# Designing a minibinder for methanogen marker protein 4

The target is methanogen marker protein 4, from Methanobacteriales.

Target sequence: MIRIVAGLGENENIIKASNELNEIDDLEISLVKTEDELIEAFKNQEIDAVIRGSLKASKVIKAIKEFKSDKTINRTTYINTEDEKGFSSNYEFLLAPVGIDEGKNIEEKVTLAIQAANFIQYLGKKPKIAVLAEGRKDDLGRSERIDESLISSDKLTNRLIETFKELDNFDNDSDEISKNYSIKNYYILLEQAIEDGYNIILANDGIFGNIMFRTLVLLDKWPSYGAVTLGIDEIFIDTSRDQTVEGYVRSLKLAYRLAKLRE

Starting binder sequence: MRFRLPWNDFMRLLGMVYVALVRFKERQAGRRLTDEEKDEFAYRLILFKYRRDYGPDEDSLSDEEIRRLARRFRRLLR

Here is the predicted structure of the unmutated complex.
């Protein structure tokens, strides 16, 4: 029995989303009405996954960080188009960083990339990391912000290549490093990275990442499954308080999938 | 929202996402988008950010002024 706890705040769409998944025999979804109950569920080892639902974020996120204070925690938006009719192929990827104050530090981005790659491997897939910049490769010299992004994106790409060669679960004894992962600087070619099947999209920083997130998910309505929490063993998915029924269904399905993979 | 990004830098980043998505949509559709489709997408993109991120006065630019800004985004596709 997979046990998922979801937060029920003012937006009751999570109730309808929970009901849509009633047919899954090995899934039990419980709704809690307070942040304290959600936090207790996160700490409870009998609970397989927690979704914030429509409860308020600040108290919940603070408590998780305090409980897991020995871990570096990152969050990434998970997008998967497999159930959507408007796409010519199935596109699946993590998008990060998306917090406006995130991604200023190369070590932070390296840690995030490793955590994202581990998550993609956990899904049974080859990590393919696309590093983005804020200008074309030949735009060097046009502005300070563009130049900084070009230099930092190349530095990050080289750093990730060197780092991944040394990690045990990505180590490759052959010259075919791409067998276990791929890392490439796509510069401003977000669309090409997605079309090439890259499943980890790293924005230059959280400001650009936030713009991409809001455009894809909020404006263009790409199917977001929520913000997956990386760097911890517990399954926690963060969700907008204003989410649609369909969006909460996606998050619950992802939580269920992640919990099943641990069996 | 608390972006510390100057307006011109924000508009440039928005323009890069616009280009990426227009190109993606054209590849998905197997055709070029019309100028009207491109301008409507740019309008929605600018209007969304103008309302949410610059905050204090969503009515400081007229609809016509926003539409004029949106039409300029097509220059980025050349």
């Amino acid at each position: 029995m997979i046990r998922i706890v979801a937060g029920l705040g003012e937006n009751e769409n999570i109730i309808k989303a929970s009901n849509e998944l009633n047919e899954i025999d090995d899934l039990e979804i419980s709704l809690v009405k307070t942040e304290d109950e959600l936090i207790e569920a996160f700490k409870n080892q009998e609970i397989d996954a927690v979704i914030r639902g429509s409860l308020k974020a600040s108290k919940v996120i603070k408590a998780i960080k305090e409980f897991k204070s020995d871990k570096t925690i990152n969050r990434t938006t998970y997008i998967n188009t497999e159930d959507e009719k408007g796409f010519s192929s199935n596109y699946e990827f993590l998008l990060a960083p998306v917090g406006i104050d995130e991604g200023k530090n190369i070590e932070e981005k390296v840690t995030l990339a490793i955590q994202a790659a581990n998550f993609i491997q956990y899904l049974g897939k080859k990590p393919k990391i696309a590093v983005l910049a804020e200008g074309r490769k030949d735009d060097l010299g046009r502005s300070e912000r563009i130049d900084e992004s070009l230099i930092s994106s190349d530095k990050l790409t080289n750093r990730l290549i060197e780092t991944f060669k040394e990690l045990d679960n990505f180590d490759n004894d052959s010259d075919e490093i791409s067998k276990n992962y791929s890392i490439k600087n796509y510069y401003i070619l977000l669309e090409q990275a997605i079309e090439d099947g890259y499943n980890i999209i790293l924005a230059n920083d959280g400001i650009f990442g936030n713009i991409m997130f809001r455009t894809l998910v909020l404006l263009d309505k790409w199917p977001s499954y929520g913000a997956v929490t990386l760097g911890i063993d517990e399954i926690f998915i963060d969700t907008s308080r204003d989410q649609t029924v369909e969006g909460y269904v996606r998050s619950l399905k992802l939580a269920y999938r992640l919990a099943k993979l641990r069996e | 929202m608390r972006f510390r990004l100057p307006w011109n830098d924000f508009m440039r980043l928005l323009g890069m996402v616009y280009v990426a998505l227009v190109r993606f949509k054209e590849r998905q559709a197997g055709r070029r988008l019309t100028d009207e489709e491109k301008d409507e997408f740019a309008y929605r993109l600018i209007l969304f950010k103008y309302r949410r991120d610059y905050g204090p006065d969503e009515d400081s630019l007229s609809d016509e002024e926003i539409r004029r800004l949106a039409r300029r985004f097509r220059r980025l596709l050349r």

All structures and effects on binding described here are computed, not measured.

## Helix 1 and the N-terminal loop

Binder Gln28 hydrogen-bonds to target Ser88 and Tyr91. Is the Q28R variant likely to gain or lose affinity?

Result: Likely neither. Arg28 instead bonds to the target's Gly86 backbone and forms a salt bridge with Asp220, apparently an even trade. The starting design remains the parent, the best design so far, on which each variant is built.

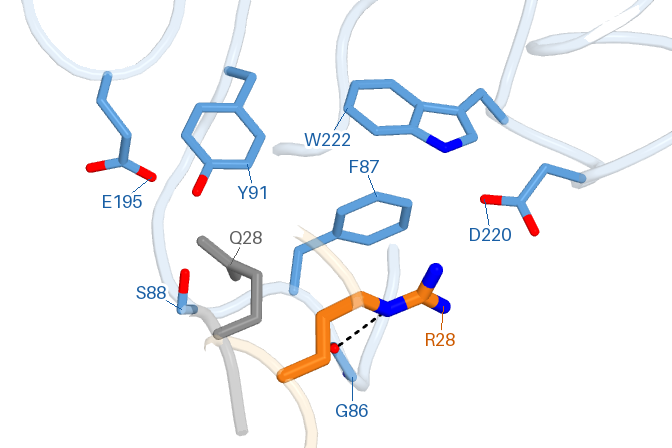
Q28R near target Gly86, Ser88, Tyr91 and Asp220, with the old side chain gray, the new one orange and target residues blue. Dashes in these pictures mark polar contacts in a single prediction; only those that persist from model to model count as bonds in the text.

Binder Phe10 rests against target Ile211. If I introduce F10W, does binding go down?

Result: Yes, it is predicted to drop sharply, so the parent stays. Trp10 still meets Ile211, but binder Asp53 loses its salt bridge to target Arg214. The larger ring may shift the fit, though the contacts hardly explain so large a loss.

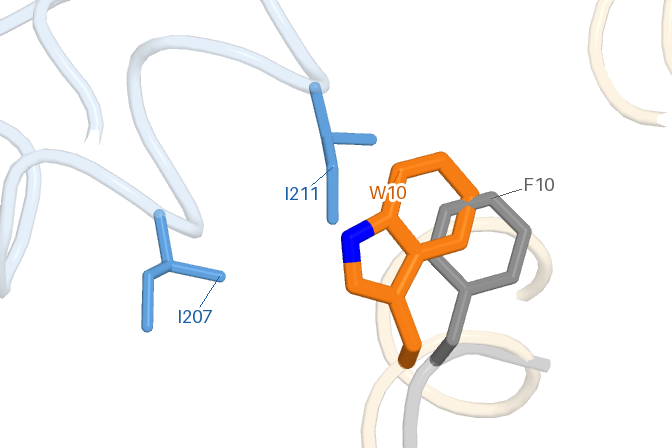
F10W beside target Ile207 and Ile211.

Binder Leu5 touches target Ile207, Asp9 touches Arg145, and Met16 touches Glu134 and Ile188. Is L5F/D9E/M16E favourable or unfavourable for binding?

Result: Strongly unfavourable in the prediction, and discarded. No reliable bound arrangement emerges, so the contacts cannot show which change is responsible.

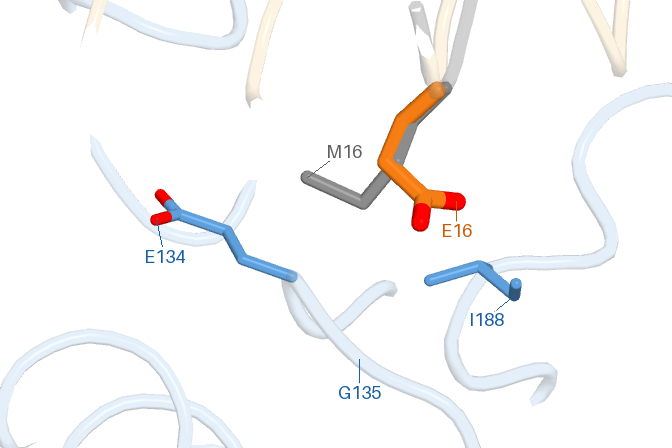
M16E overlaid on the parent's pose, near target Glu134, Gly135 and Ile188.

## Both contact helices and the loop

Binder Ala20 meets target Leu190 and Glu191, Phe24 lies among residues including Tyr91 and Trp222, and Lys49 sits near the like-charged Arg214. How would A20S/F24Y/K49Q change engagement with the target?

Result: It strengthens predicted engagement, and this variant becomes the parent. Ser20 hydrogen-bonds to target Glu191 and the Ile188 backbone, while Tyr24 keeps Tyr91 and Trp222. Gln49 bonds to Arg214, Thr215 and the Ile211 backbone. Replacing repulsion with hydrogen bonds plausibly helps, though the changes share the credit.

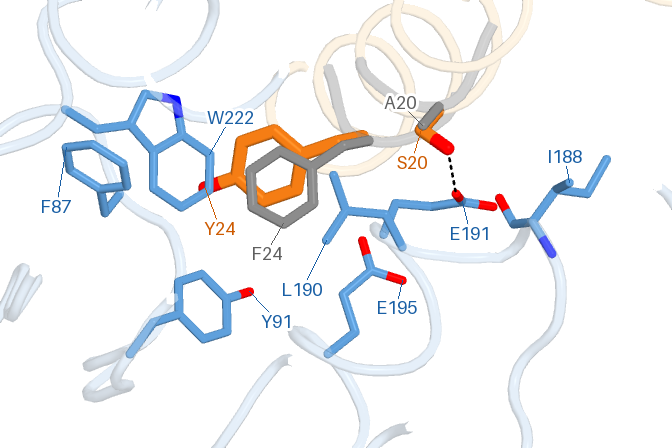
F24Y and A20S with target Tyr91, Ile188, Glu191 and Trp222.

Binder Phe3 covers a target patch around Ile100, Ile207 and Ile211. Met16 touches Glu134, Ile188 and Phe208, and Arg27 pairs with Gln192 and Glu195. Which direction does binding move with F3H/M16E/R27H?

Result: Predicted binding stays about flat, and the parent is kept. His3 has no lasting contact, and His27 merely rests on target Glu195. Glu16 gains a salt bridge to target Arg136, which may offset those losses despite nearby Asp139.

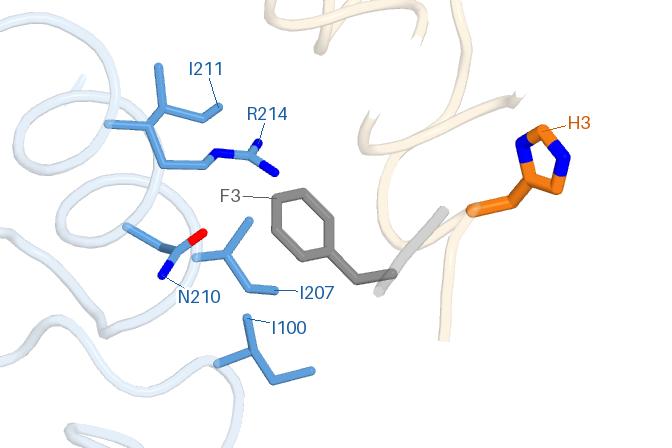
F3H with target Ile100, Ile207, Ile211 and Arg214.

Binder Phe3 and Leu5 share target Ile207, while Leu45 lies against Thr215 and Leu219. Is F3M/L5K/L45H likely to gain or lose affinity?

Result: Likely to lose a great deal, so it is set aside. His45 keeps those neighbours and hydrogen-bonds to Thr215, but neither Met3 nor Lys5 holds the target. Release of the loop from its hydrophobic patch is a plausible cause.

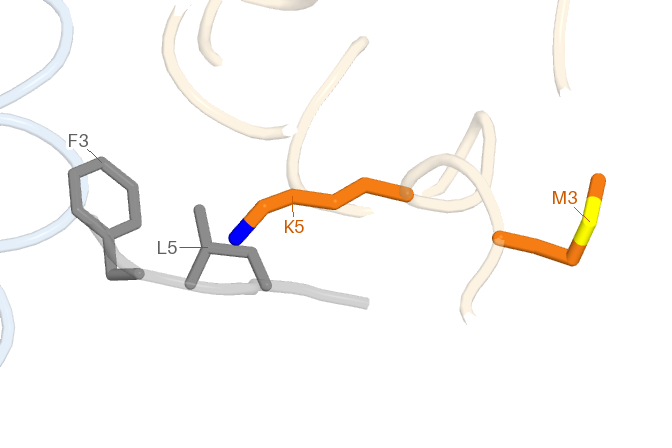
F3M and L5K, with the parent overlaid on the variant's pose.

## Helix 3

Binder Leu77 has no persistent contact with the target. If I introduce L77P, does binding go down?

Result: No, it holds roughly steady in the prediction, and the parent is unchanged. The Pro77 backbone hydrogen-bonds to target Arg136, but this end of the binder seems to matter little.

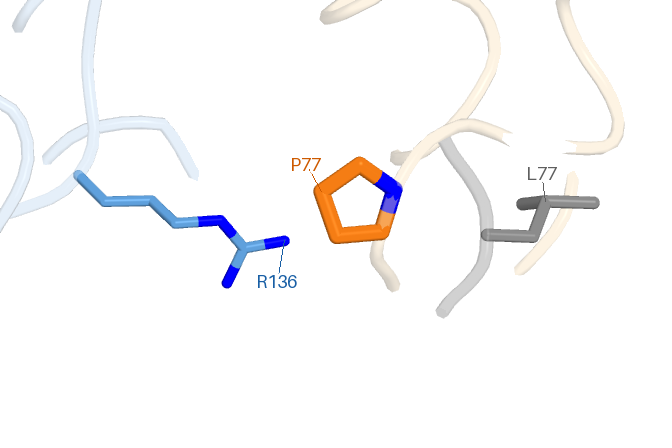
L77P near target Arg136, with the parent overlaid on the variant's pose.

## The main binding face

Binder Leu13 contacts target Glu134, Phe208 and Ile211, Leu21 contacts Leu216, and Arg27 pairs with Gln192 and Glu195. Is L13M/L21F/R27H favourable or unfavourable?

Result: Very unfavourable, as modelled, and not retained. Met13 and Phe21 reach additional target residues and His27 hydrogen-bonds to Glu195, yet binder Met16 loses target Glu134 and Phe208. The longer or bulkier side chains may displace helix 1, so extra contact need not mean a better fit.

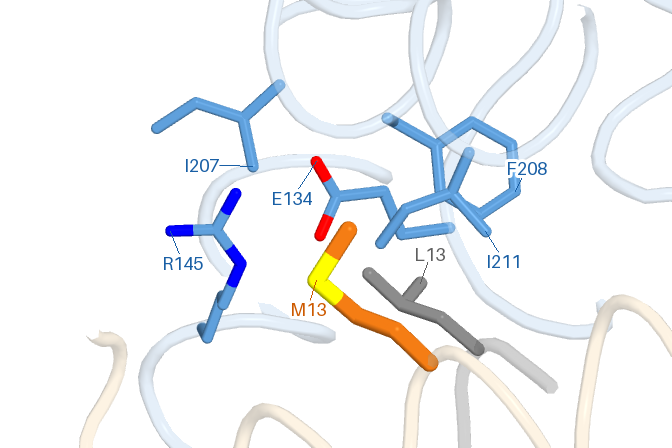
L13M among target Glu134, Arg145, Ile207, Phe208 and Ile211.

Binder Phe41 only grazes target Leu219 and Asp220. How would F41Y change engagement?

Result: It strengthens modelled engagement, giving a new parent. Tyr41 settles against Asp220 and hydrogen-bonds to it. The added hydroxyl probably gives the carboxylate a partner that phenylalanine cannot supply.

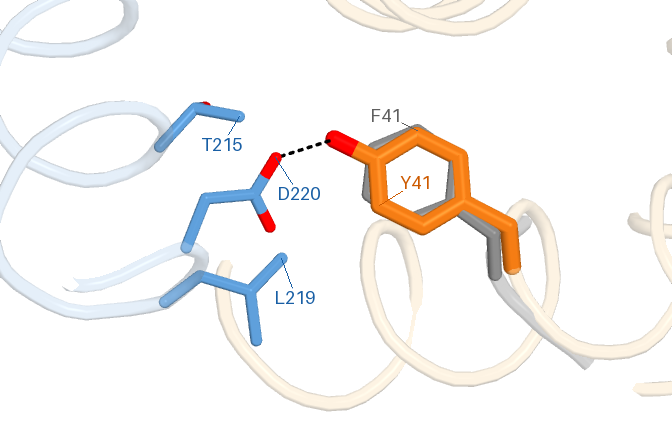
F41Y beside target Thr215, Leu219 and Asp220.

Binder Leu5 leans on target Ile207. Which direction does binding move with L5E?

Result: Steeply downward in the prediction, so Leu5 stays. Glu5 makes no stable contact, and binder Phe3 loses target Ile100, Asn210 and Ile211. A charge here probably unseats the loop from its nonpolar patch. The earlier variant containing Phe5 also fared badly, so size may matter too.

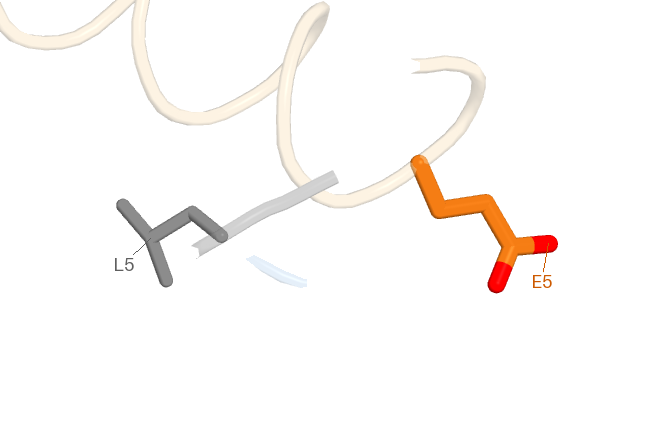
L5E, with the parent overlaid on the variant's pose.

Binder Phe3 covers the target's Ile207 patch, Met16 touches Glu134 and Ile188, and Leu21 touches Thr215 and Leu216. Is F3I/M16L/L21M likely to gain or lose affinity?

Result: Likely to gain, and it becomes the parent. Ile3 keeps most of the patch, Leu16 adds target Phe208, and Met21 spans Leu216 and Trp222. These nonpolar replacements probably fit more closely, although none is tested alone.

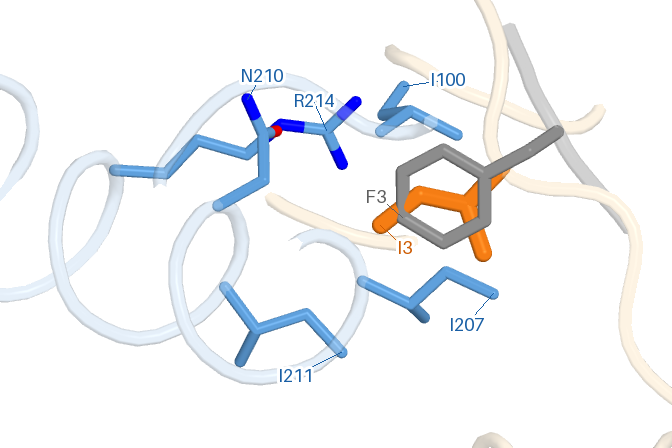
F3I with target Ile100, Ile207, Ile211 and Arg214.

Binder Arg2 brushes target Ile100, Tyr41 hydrogen-bonds to Asp220, and Arg52 lies against Arg214. If I introduce R2F/Y41F/R52E, does binding go down?

Result: Yes, predicted binding drops, and the parent stands. Phe2 remains marginal, and Glu52 removes a like-charge pairing without forming a salt bridge. Phe41 loses the bond to target Asp220, a likely contributor given the earlier gain from F41Y alone.

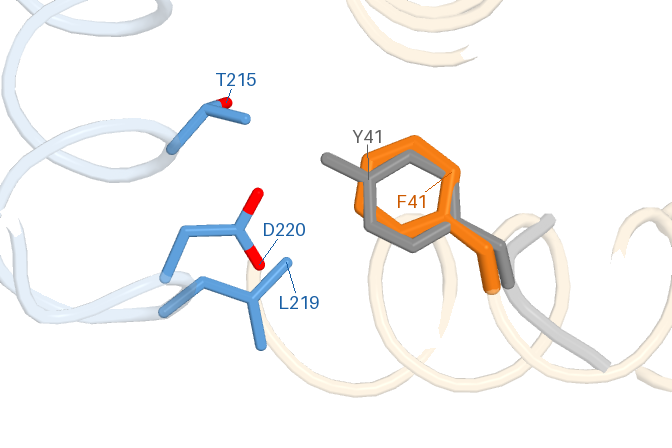
Y41F beside target Thr215, Leu219 and Asp220.

Binder Arg12 touches target Ile146, Leu45 touches Thr215 and Leu219, and Phe48 touches Arg214, Leu218 and Leu219. Is R12E/L45W/F48R favourable or unfavourable?

Result: It is predicted to be highly unfavourable and is dropped. The binder has no dependable placement. Trp45 may crowd the surface, and Arg48 would put positive charge beside target leucines and Arg214, but neither explanation is isolated.

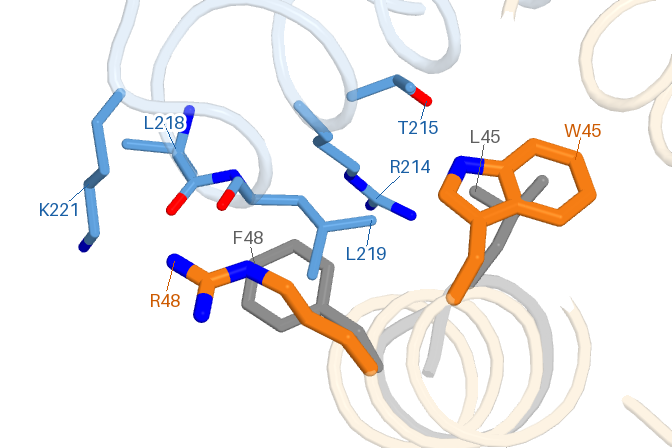
F48R and L45W overlaid on the parent's pose, near target Arg214, Thr215, Leu218 and Leu219.

Binder Ser20 hydrogen-bonds to target Glu191 and the Ile188 backbone. How would S20A change engagement?

Result: It leaves predicted engagement about the same, and the parent keeps Ser20. Ala20 nestles against target Leu190 and Glu191. The serine's bonds seem dispensable, suggesting that the earlier A20S/F24Y/K49Q gain came mainly from the other changes.

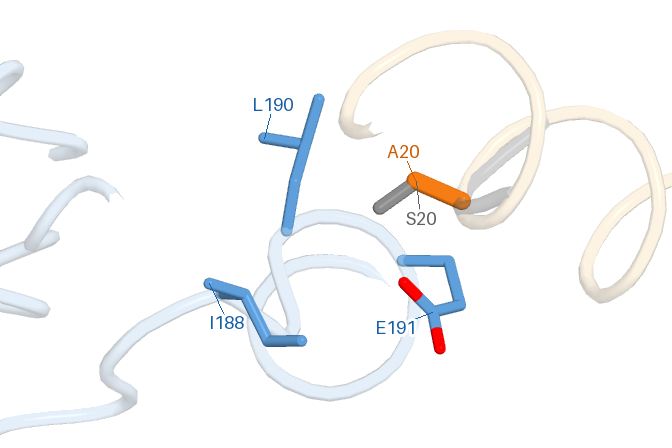
S20A with target Ile188, Leu190 and Glu191.

Binder Arg2 skims target Ile100, Leu13 meets Glu134, Phe208 and Ile211, and Leu14 also meets Ile211. Which direction does binding move with R2M/L13E/L14R?

Result: Far downward, as computed, so the parent remains. No convincing complex forms. Burying charges against target Phe208 and Ile211 is probably costly, especially with Glu13 near the target's Glu134.

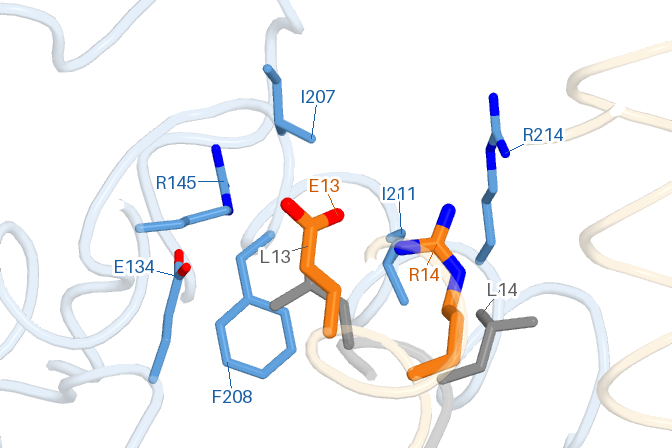
L13E and L14R overlaid on the parent's pose, near target Glu134, Phe208 and Ile211.

Binder Leu13 and Val17 share target Phe208, while Met21 contacts Leu216 and Trp222. Is L13N/V17D/M21S likely to gain or lose affinity?

Result: Likely to lose heavily, and it is not kept. The bound position is uncertain, plausibly because polar side chains replace much of helix 1's hydrophobic face.

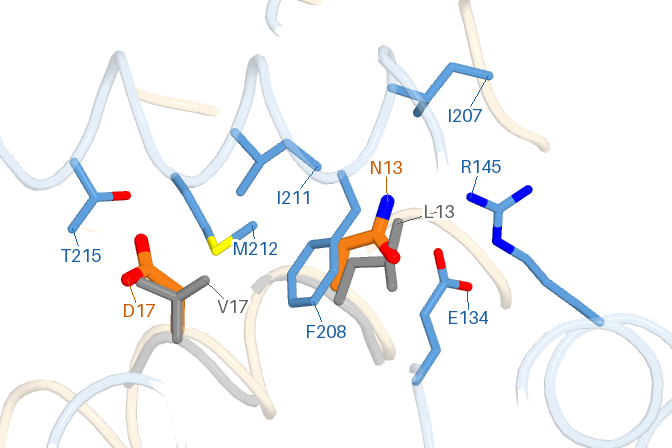
L13N and V17D overlaid on the parent's pose, near target Phe208, Ile211 and Thr215.

## What the target wants from a binder

The best design carries F3I/M16L/A20S/L21M/F24Y/F41Y/K49Q and is predicted to bind far better than the starting binder.

Final binder sequence: MRIRLPWNDFMRLLGLVYVSMVRYKERQAGRRLTDEEKDEYAYRLILFQYRRDYGPDEDSLSDEEIRRLARRFRRLLR

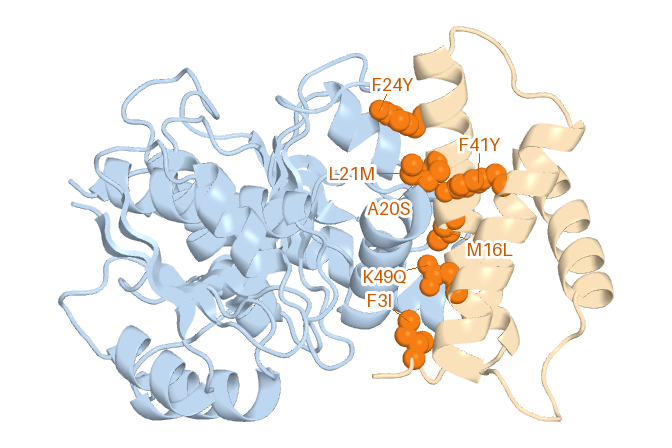
The final complex, with the target pale blue, the binder pale orange and side chains that differ from the start as orange spheres.

The predictions favour nonpolar cover for the target helix running from Ile207 to Leu219. Binder Ile3 and Leu5 cover its start, Leu13, Leu14, Leu16 and Val17 surround target Phe208 and Ile211, and binder Met21, Leu45 and Phe48 cover its far end. Most of this evidence comes from grouped changes.

Around that core, they favour binder Tyr41 bonding to target Asp220, the clearest single gain. Neutral Gln49 beside target Arg214 and binder Tyr24 against target Tyr91 and Trp222 are supported jointly. Binder position 20 accepts alanine or serine, and positions 28 and 77 tolerate the changes tried.

The predictions argue against charge at binder position 5, tryptophan at 10, and combinations that put polar or bulkier side chains at core positions such as 13, 14, 17, 45 and 48.